A binder to this site on the arginine repressor of Kingella kingae has two kinds of chemistry to match: a helical surface rich in aromatic and aliphatic side chains, and neighboring loops that expose polar side chains and backbone groups. Covering the first sheds water favorably, while covering the second means replacing its hydrogen bonds to water.

Target sequence: MAWLREILNKQPNIEVTEQGIVNRSMYQYNQLIEWQDINAFELRHYGQYMIIVHTKQPEKYLVQLKAMPHFIAYLNKMTCGQTIFLVLAGYDERTATIFMDYLQEQLTQFQAA

Starting design, a 67-residue minibinder with three helices: SPETKLEIFLISAAANIILKEGNMPENPSFEEAEKVIREAAKQAGVSNPEVIELVIEIAKEVLKAAQ

The predicted pose of the binder on its target:
């Protein structure tokens, strides 16, 4: 039963909550990105689909990371100005677009409230 | 340059996949990090040695700062 519990306790790579998005899709990344910090989403494809999260304070989410996850986020900031990527491993274009639209709707609802 | 930024980004994306699949500790040795970066460049189709060495130098600085 211990091995079954371990499998069943697997946390989602991307979790949408009332407070924001929990990103576990980047290596050793487990941060809540709060809705108030998010400006926009940008869908990109480089071998797999990714959503760039455009934040008001990309440094806020960079300085919390150590060593290799910090290095990865730093490269992302160097290249596209943002530190946070939602990595959509295994998504096709249709599913990635539907998820992108869902995230935009959640952000719009937050901003209207 | 835009081409260089794209190459670095592709290495970053490939490295993230390798690290997640490999269960690499967050504070690897420099040799372990260099191996990941060279494999990421290979998987991303990035062969420009100046770009690869730049990414490796950045990793050296980040790992050094993590002491």
């Amino acid at each position: 039963m211990a091995w079954l519990r371990e499998i069943l306790n697997k946390q989602p790579n991307i979790e949408v909550t009332e407070q924001g998005i929990v990103n576990r899709s980047m290596y050793q990344y487990n941060q809540l990105i709060e809705w108030q910090d998010i400006n926009a989403f940008e869908l990109r494809h480089y071998g797999q689909y990714m959503i760039i999260v455009h934040t008001k304070q990309p440094e806020k989410y960079l300085v919390q990371l150590k060593a290799m996850p910090h290095f990865i986020a730093y490269l992302n900031k160097m290249t596209c100005g943002q530190t946070i990527f939602l990595v959509l491993a295994g998504y096709d274009e249709r599913t990635a677009t539907i998820f992108m639209d869902y995230l935009q709707e959640q952000l719009t609802q937050f901003q209207a409230a | 340059s835009p081409e260089t930024k794209l190459e670095i980004f592709l290495i970053s994306a490939a490295a993230n996949i390798i690290l997640k699949e490999g269960n690499m500790p967050e504070n690897p040795s420099f040799e372990e990090a260099e191996k990941v970066i060279r494999e990421a460049a290979k998987q991303a189709g990035v062969s420009n040695p100046e770009v690869i060495e730049l990414v490796i130098e950045i990793a050296k600085e980040v790992l050094k700062a993590a002491q």

All structures are computed rather than measured, as is every judgment of whether binding rises, falls or holds. Each variant is built on and compared with the template, the best design so far.

The first variant carries p.Leu6His and is predicted to bind about as strongly as the template. In the binder's first helix, histidine rests against target Tyr46 as leucine does. A backbone hydrogen bond between binder Glu26 and target Met68 disappears at no evident cost. Leucine stays.

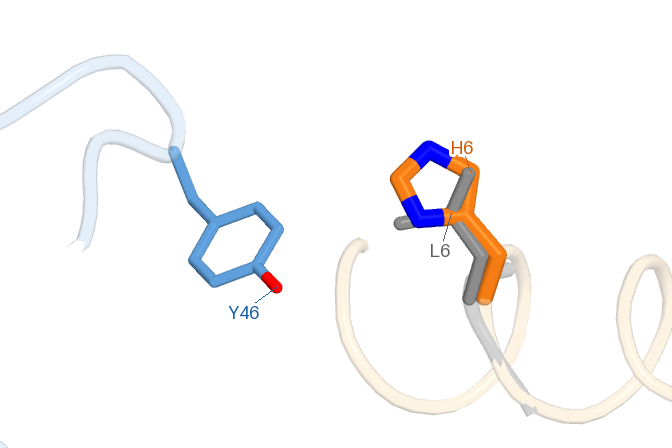
The p.Leu6His substitution, with the old side chain in gray, the new one in orange and target Tyr46 in blue. Dashes in these pictures mark polar contacts in a single prediction; the text follows the consensus of the predictions, so the two can differ.

For binding to the target, p.Phe9Pro/p.Ile17Arg/p.Glu26Asp is predicted to be beneficial. In the first helix, Pro9 keeps target Tyr46 and Thr79 but gives up Phe85, and Arg17 only grazes target Gln48, against which isoleucine packs. In the binder's loop, Asp26 trades the backbone bond with target Met68 for a hydrogen bond to Gln28 and a salt bridge with Lys66. These polar pairings may help, but no substitution can be credited alone. This variant becomes the template.

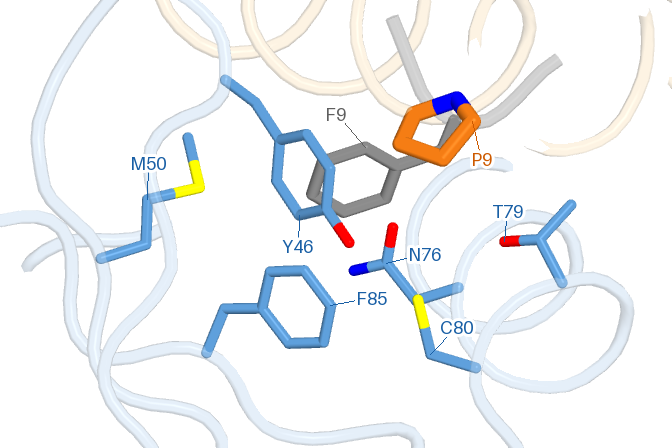
The p.Phe9Pro substitution near target Tyr46, Thr79 and Phe85.

Predicted affinity after p.Asn16Phe/p.Lys20Ile/p.Met24Leu is greatly reduced. In the template, all three binder residues hydrogen-bond to the target loop from Arg24 to Tyr27. The variant cannot be placed reliably on the target, so its contacts are unknown, though losing two polar side chains opposite exposed backbone is a plausible cause. The template stands.

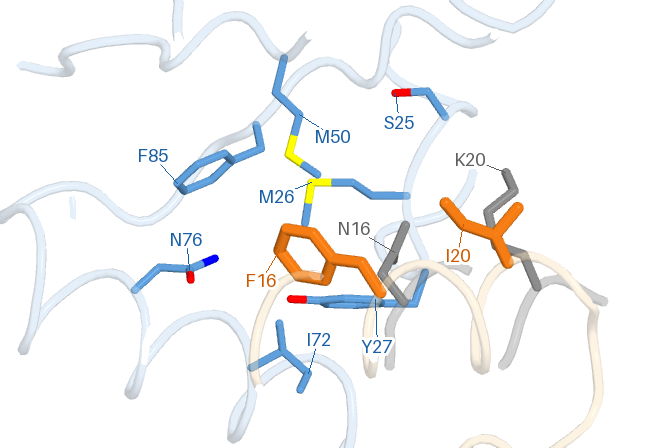
The p.Asn16Phe/p.Lys20Ile substitutions beside target Ser25, Met26 and Tyr27.

Checked in silico, p.Lys20Asn/p.Met24Leu/p.Ala66Val looks like a wash. Binder Asn20 bonds to the target backbone at Ser25 instead of Arg24, and binder Leu24 loses a backbone bond to target Tyr27. At the end of the third helix, Val66 meets target Ala67 and His70. Gains and losses may cancel, and nothing is carried forward.

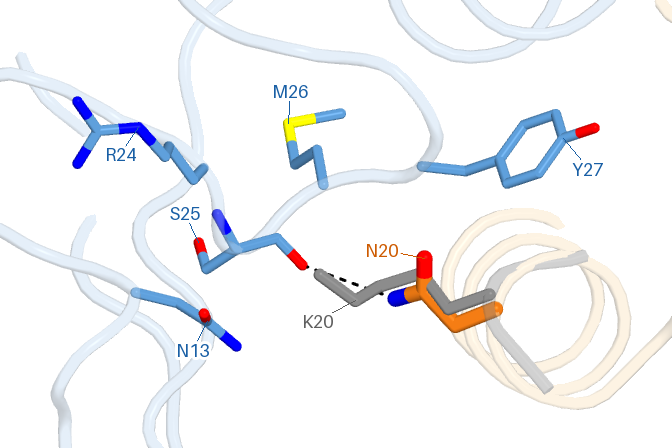
The p.Lys20Asn substitution with target Arg24, Ser25 and Tyr27.

The binder with p.Pro28Met is expected to match the template. Either residue at this loop position lies against target Met68, and an added backbone bond from binder Pro25 to target Tyr27 brings no clear benefit. Proline is retained.

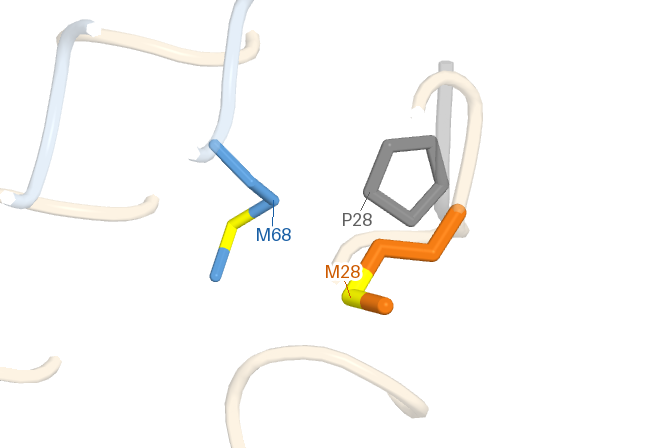
The p.Pro28Met substitution beside target Met68.

Evaluated with p.Ile58Leu, the design is predicted to bind more weakly than the template. From the third helix, isoleucine reaches target Phe71, Tyr74, Leu75 and Met78, whereas leucine keeps only Met78. Binder Asn16 also loses its bond to target Ser25. Since the two side chains are isomers, the fit probably depends on where they branch. Isoleucine stays.

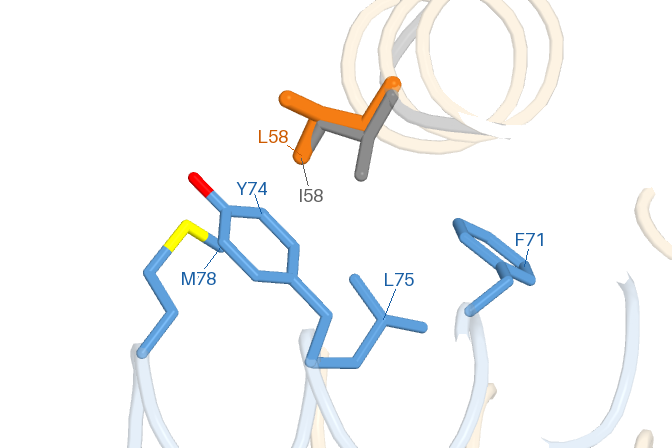
The p.Ile58Leu substitution among target Phe71, Tyr74, Leu75 and Met78.

For modelled binding, p.Val55Leu is harmful. This third-helix position exchanges its contact with target Phe71 for one with Leu75, suggesting that the shorter valine sits better against the aromatic ring. The substitution is dropped.

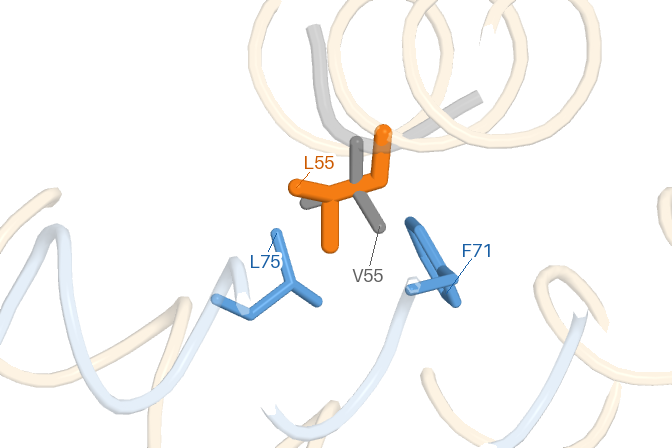
The p.Val55Leu substitution with target Phe71 and Leu75.

Computed affinity after p.Asn16Arg falls sharply. From the first helix, asparagine bonds to the backbone of both target Ser25 and Tyr27. Arginine keeps the Ser25 bond and reaches target Gln48 and Val87, but loses Tyr27, while binder Asp26 loses its bond to target Gln28. New contacts apparently cannot replace a compact amide that bridges the loop, and partly burying a charge may add to the cost. Asparagine stays.

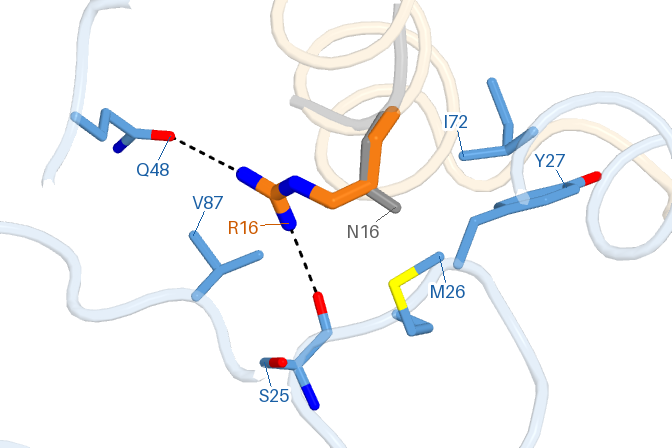
The p.Asn16Arg substitution near target Ser25, Tyr27, Gln48 and Val87.

In silico, p.Val62Ile looks like an upgrade. This third-helix residue keeps target His70 and Phe71 and adds Ala67 and Tyr74, while binder Leu19 regains target Ile72. The extra carbon probably fills space against the target helix while preserving valine's β-branched shape. The variant becomes the template.

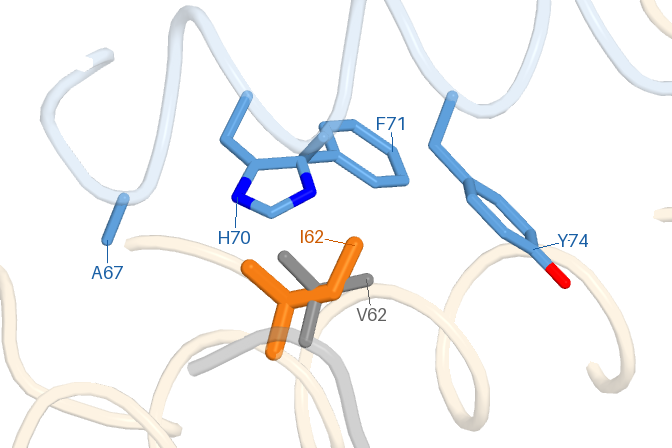
The p.Val62Ile substitution among target Ala67, His70, Phe71 and Tyr74.

The binder with p.Ser47Thr matches the template in predicted affinity. Neither residue at this loop position makes lasting contact with the target, which likely explains the indifference. Serine is kept.

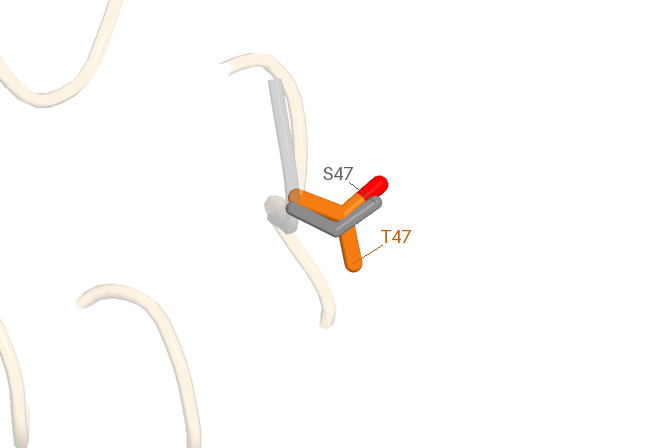
The p.Ser47Thr substitution, with no target residue near enough to draw.

Evaluating p.Pro9Ala gives a design predicted to bind more strongly than the template. Both residues touch target Tyr46 and Thr79, and binder Lys5 now recovers its contact with that threonine. The benefit may lie in the backbone, since alanine restores the amide hydrogen that proline lacks and should steady the first helix. Alanine joins the template.

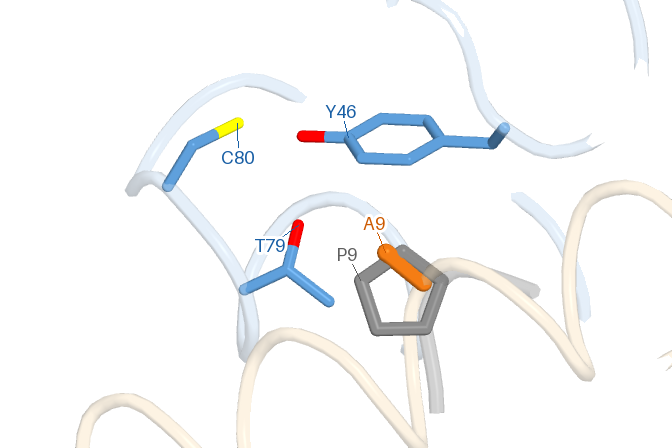
The p.Pro9Ala substitution beside target Tyr46, Thr79 and Cys80.

For binding, p.Ala9His/p.Ala13Met/p.Lys20Thr is predicted to be very harmful. Binder His9 adds hydrogen bonds to target Asn76 and Thr79, and binder Met13 exchanges target Tyr46 for Met26. However, binder Thr20 loses the bond to target Arg24 and scarcely reaches Tyr27, and binder Asn16 lets go of target Ser25. A loosened hold on the loop may be responsible, but the three effects cannot be separated. None is adopted.

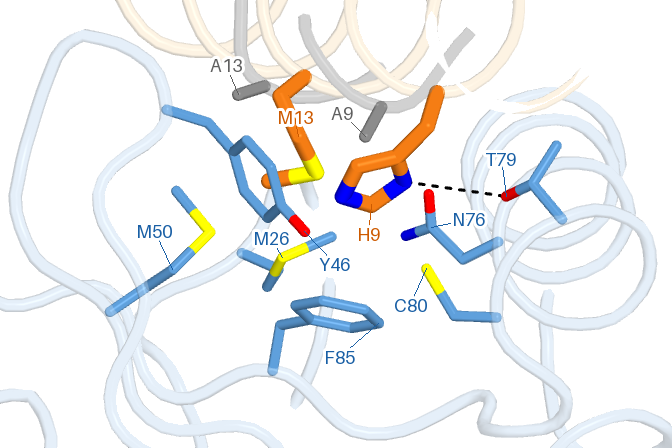
The p.Ala9His/p.Ala13Met substitutions near target Met26, Tyr46, Met50, Asn76 and Thr79.

Expected affinity after p.Leu10Ile/p.Ala13Ile/p.Ile62Leu is reduced. Binder Ile10 still meets target Tyr46, binder Ile13 leaves target Met50 for Gln48 and Phe85, and binder Leu62 loses target Ala67 and Tyr74. That last change undoes the packing gained with isoleucine, although added bulk at position 13 could also contribute. The template is unchanged.

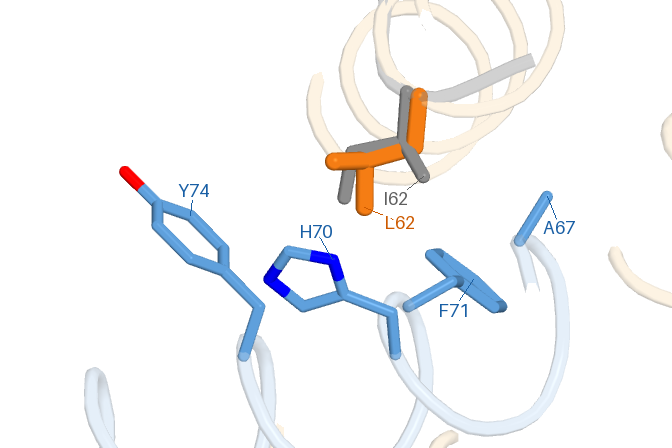
The p.Ile62Leu substitution with target Ala67, His70, Phe71 and Tyr74.

Checked computationally, p.Lys20Gln looks neutral. Glutamine in the first helix stays against target Tyr27 and bonds to the backbone of Ser25 in place of Arg24. The positive charge thus seems dispensable when another donor reaches the loop. Lysine remains.

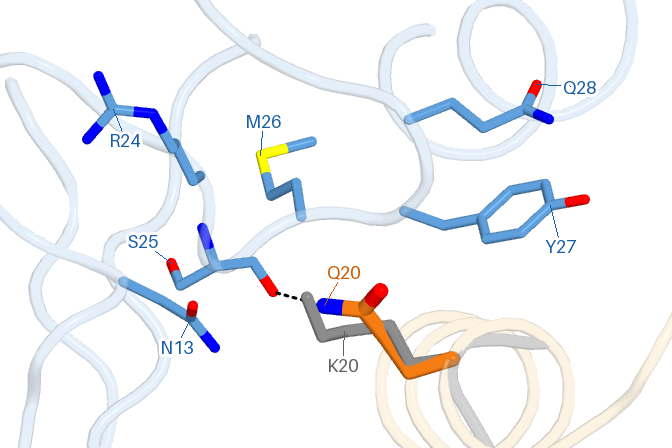
The p.Lys20Gln substitution beside target Arg24, Ser25 and Tyr27.

The binder with p.Asp26Glu is predicted to equal the template. This loop residue gives up target Gln28 and the Lys66 salt bridge, but its backbone bonds to target Tyr27 and Met68, and it touches Pro69. The two arrangements appear to be of similar worth, and aspartate stays.

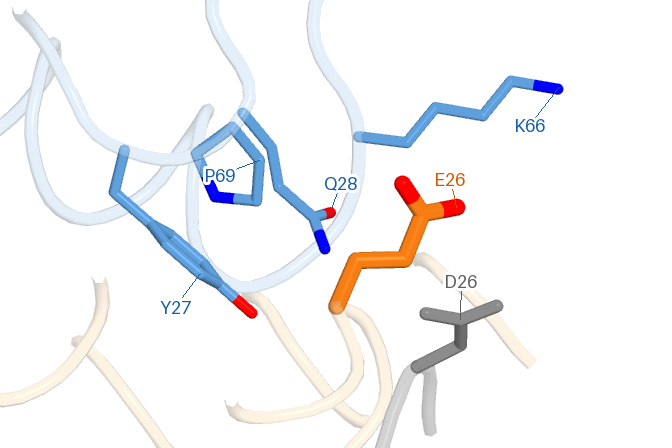
The p.Asp26Glu substitution near target Tyr27, Gln28, Lys66 and Pro69.

Evaluated with p.Ala9Tyr/p.Asn16Tyr/p.Asp26Tyr, the design is predicted to bind far more weakly than the template. Binder Tyr9 finds no new partner, binder Tyr16 loses the backbone bond to target Tyr27, and binder Tyr26 trades target Gln28 and Lys66 for Tyr27, Met68 and Pro69. Binder Lys20 also loses its bond to target Arg24. The loss at position 16 echoes the arginine variant, making it a likely but unproven contributor. All three are discarded.

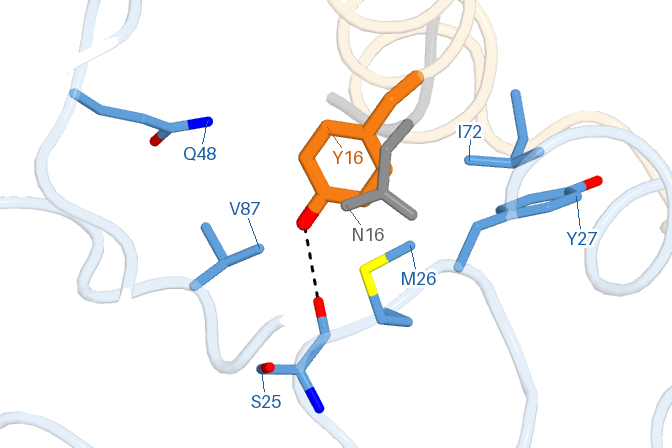
The p.Asn16Tyr substitution among target Ser25, Met26, Tyr27 and Val87.

For computed binding, p.Ala13Trp/p.Val55Tyr/p.Ile62Leu is severely harmful. In the template, Ala13 sits against target Tyr46 and Met50, while the other two positions pack around target Phe71. No dependable complex emerges, so contacts cannot explain the result, though large rings in place of small side chains may crowd the interface. The variant is set aside.

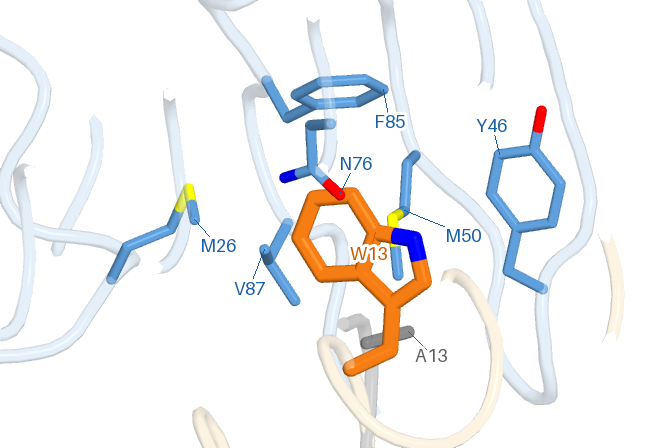
The p.Ala13Trp substitution near target Met26, Tyr46, Met50 and Phe85.

The best design overall differs from the start by p.Phe9Ala/p.Ile17Arg/p.Glu26Asp/p.Val62Ile. It is predicted to bind far better than the start, through a confidently modelled interface.

Its sequence: SPETKLEIALISAAANRILKEGNMPDNPSFEEAEKVIREAAKQAGVSNPEVIELVIEIAKEILKAAQ

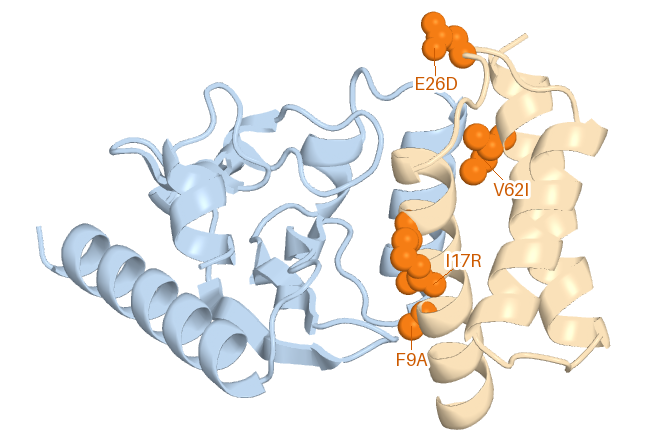
The whole final complex, with the target in pale blue, the binder in pale orange and side chains that differ from the start as orange spheres.

Against the target's helical surface around Phe71, Tyr74 and Leu75, the predictions favor β-branched hydrophobic residues in the binder's third helix: Val55, Ile58 and Ile62. Against the target loop from Arg24 to Tyr27, they favor hydrogen bonds to the backbone, from binder Asn16 and from a donor such as lysine or glutamine at position 20. Facing target Tyr46, they favor alanine over proline at binder position 9, and alanine at 13, although larger residues there appear only alongside other substitutions. Binder position 26 accepts either acidic residue, and positions 6, 28 and 47 tolerate the one alternative tried at each.

The predictions argue against leucine at binder positions 55 and 58, and less certainly at 62. They argue most strongly against a bulky replacement for Asn16, even one that touches more of the target.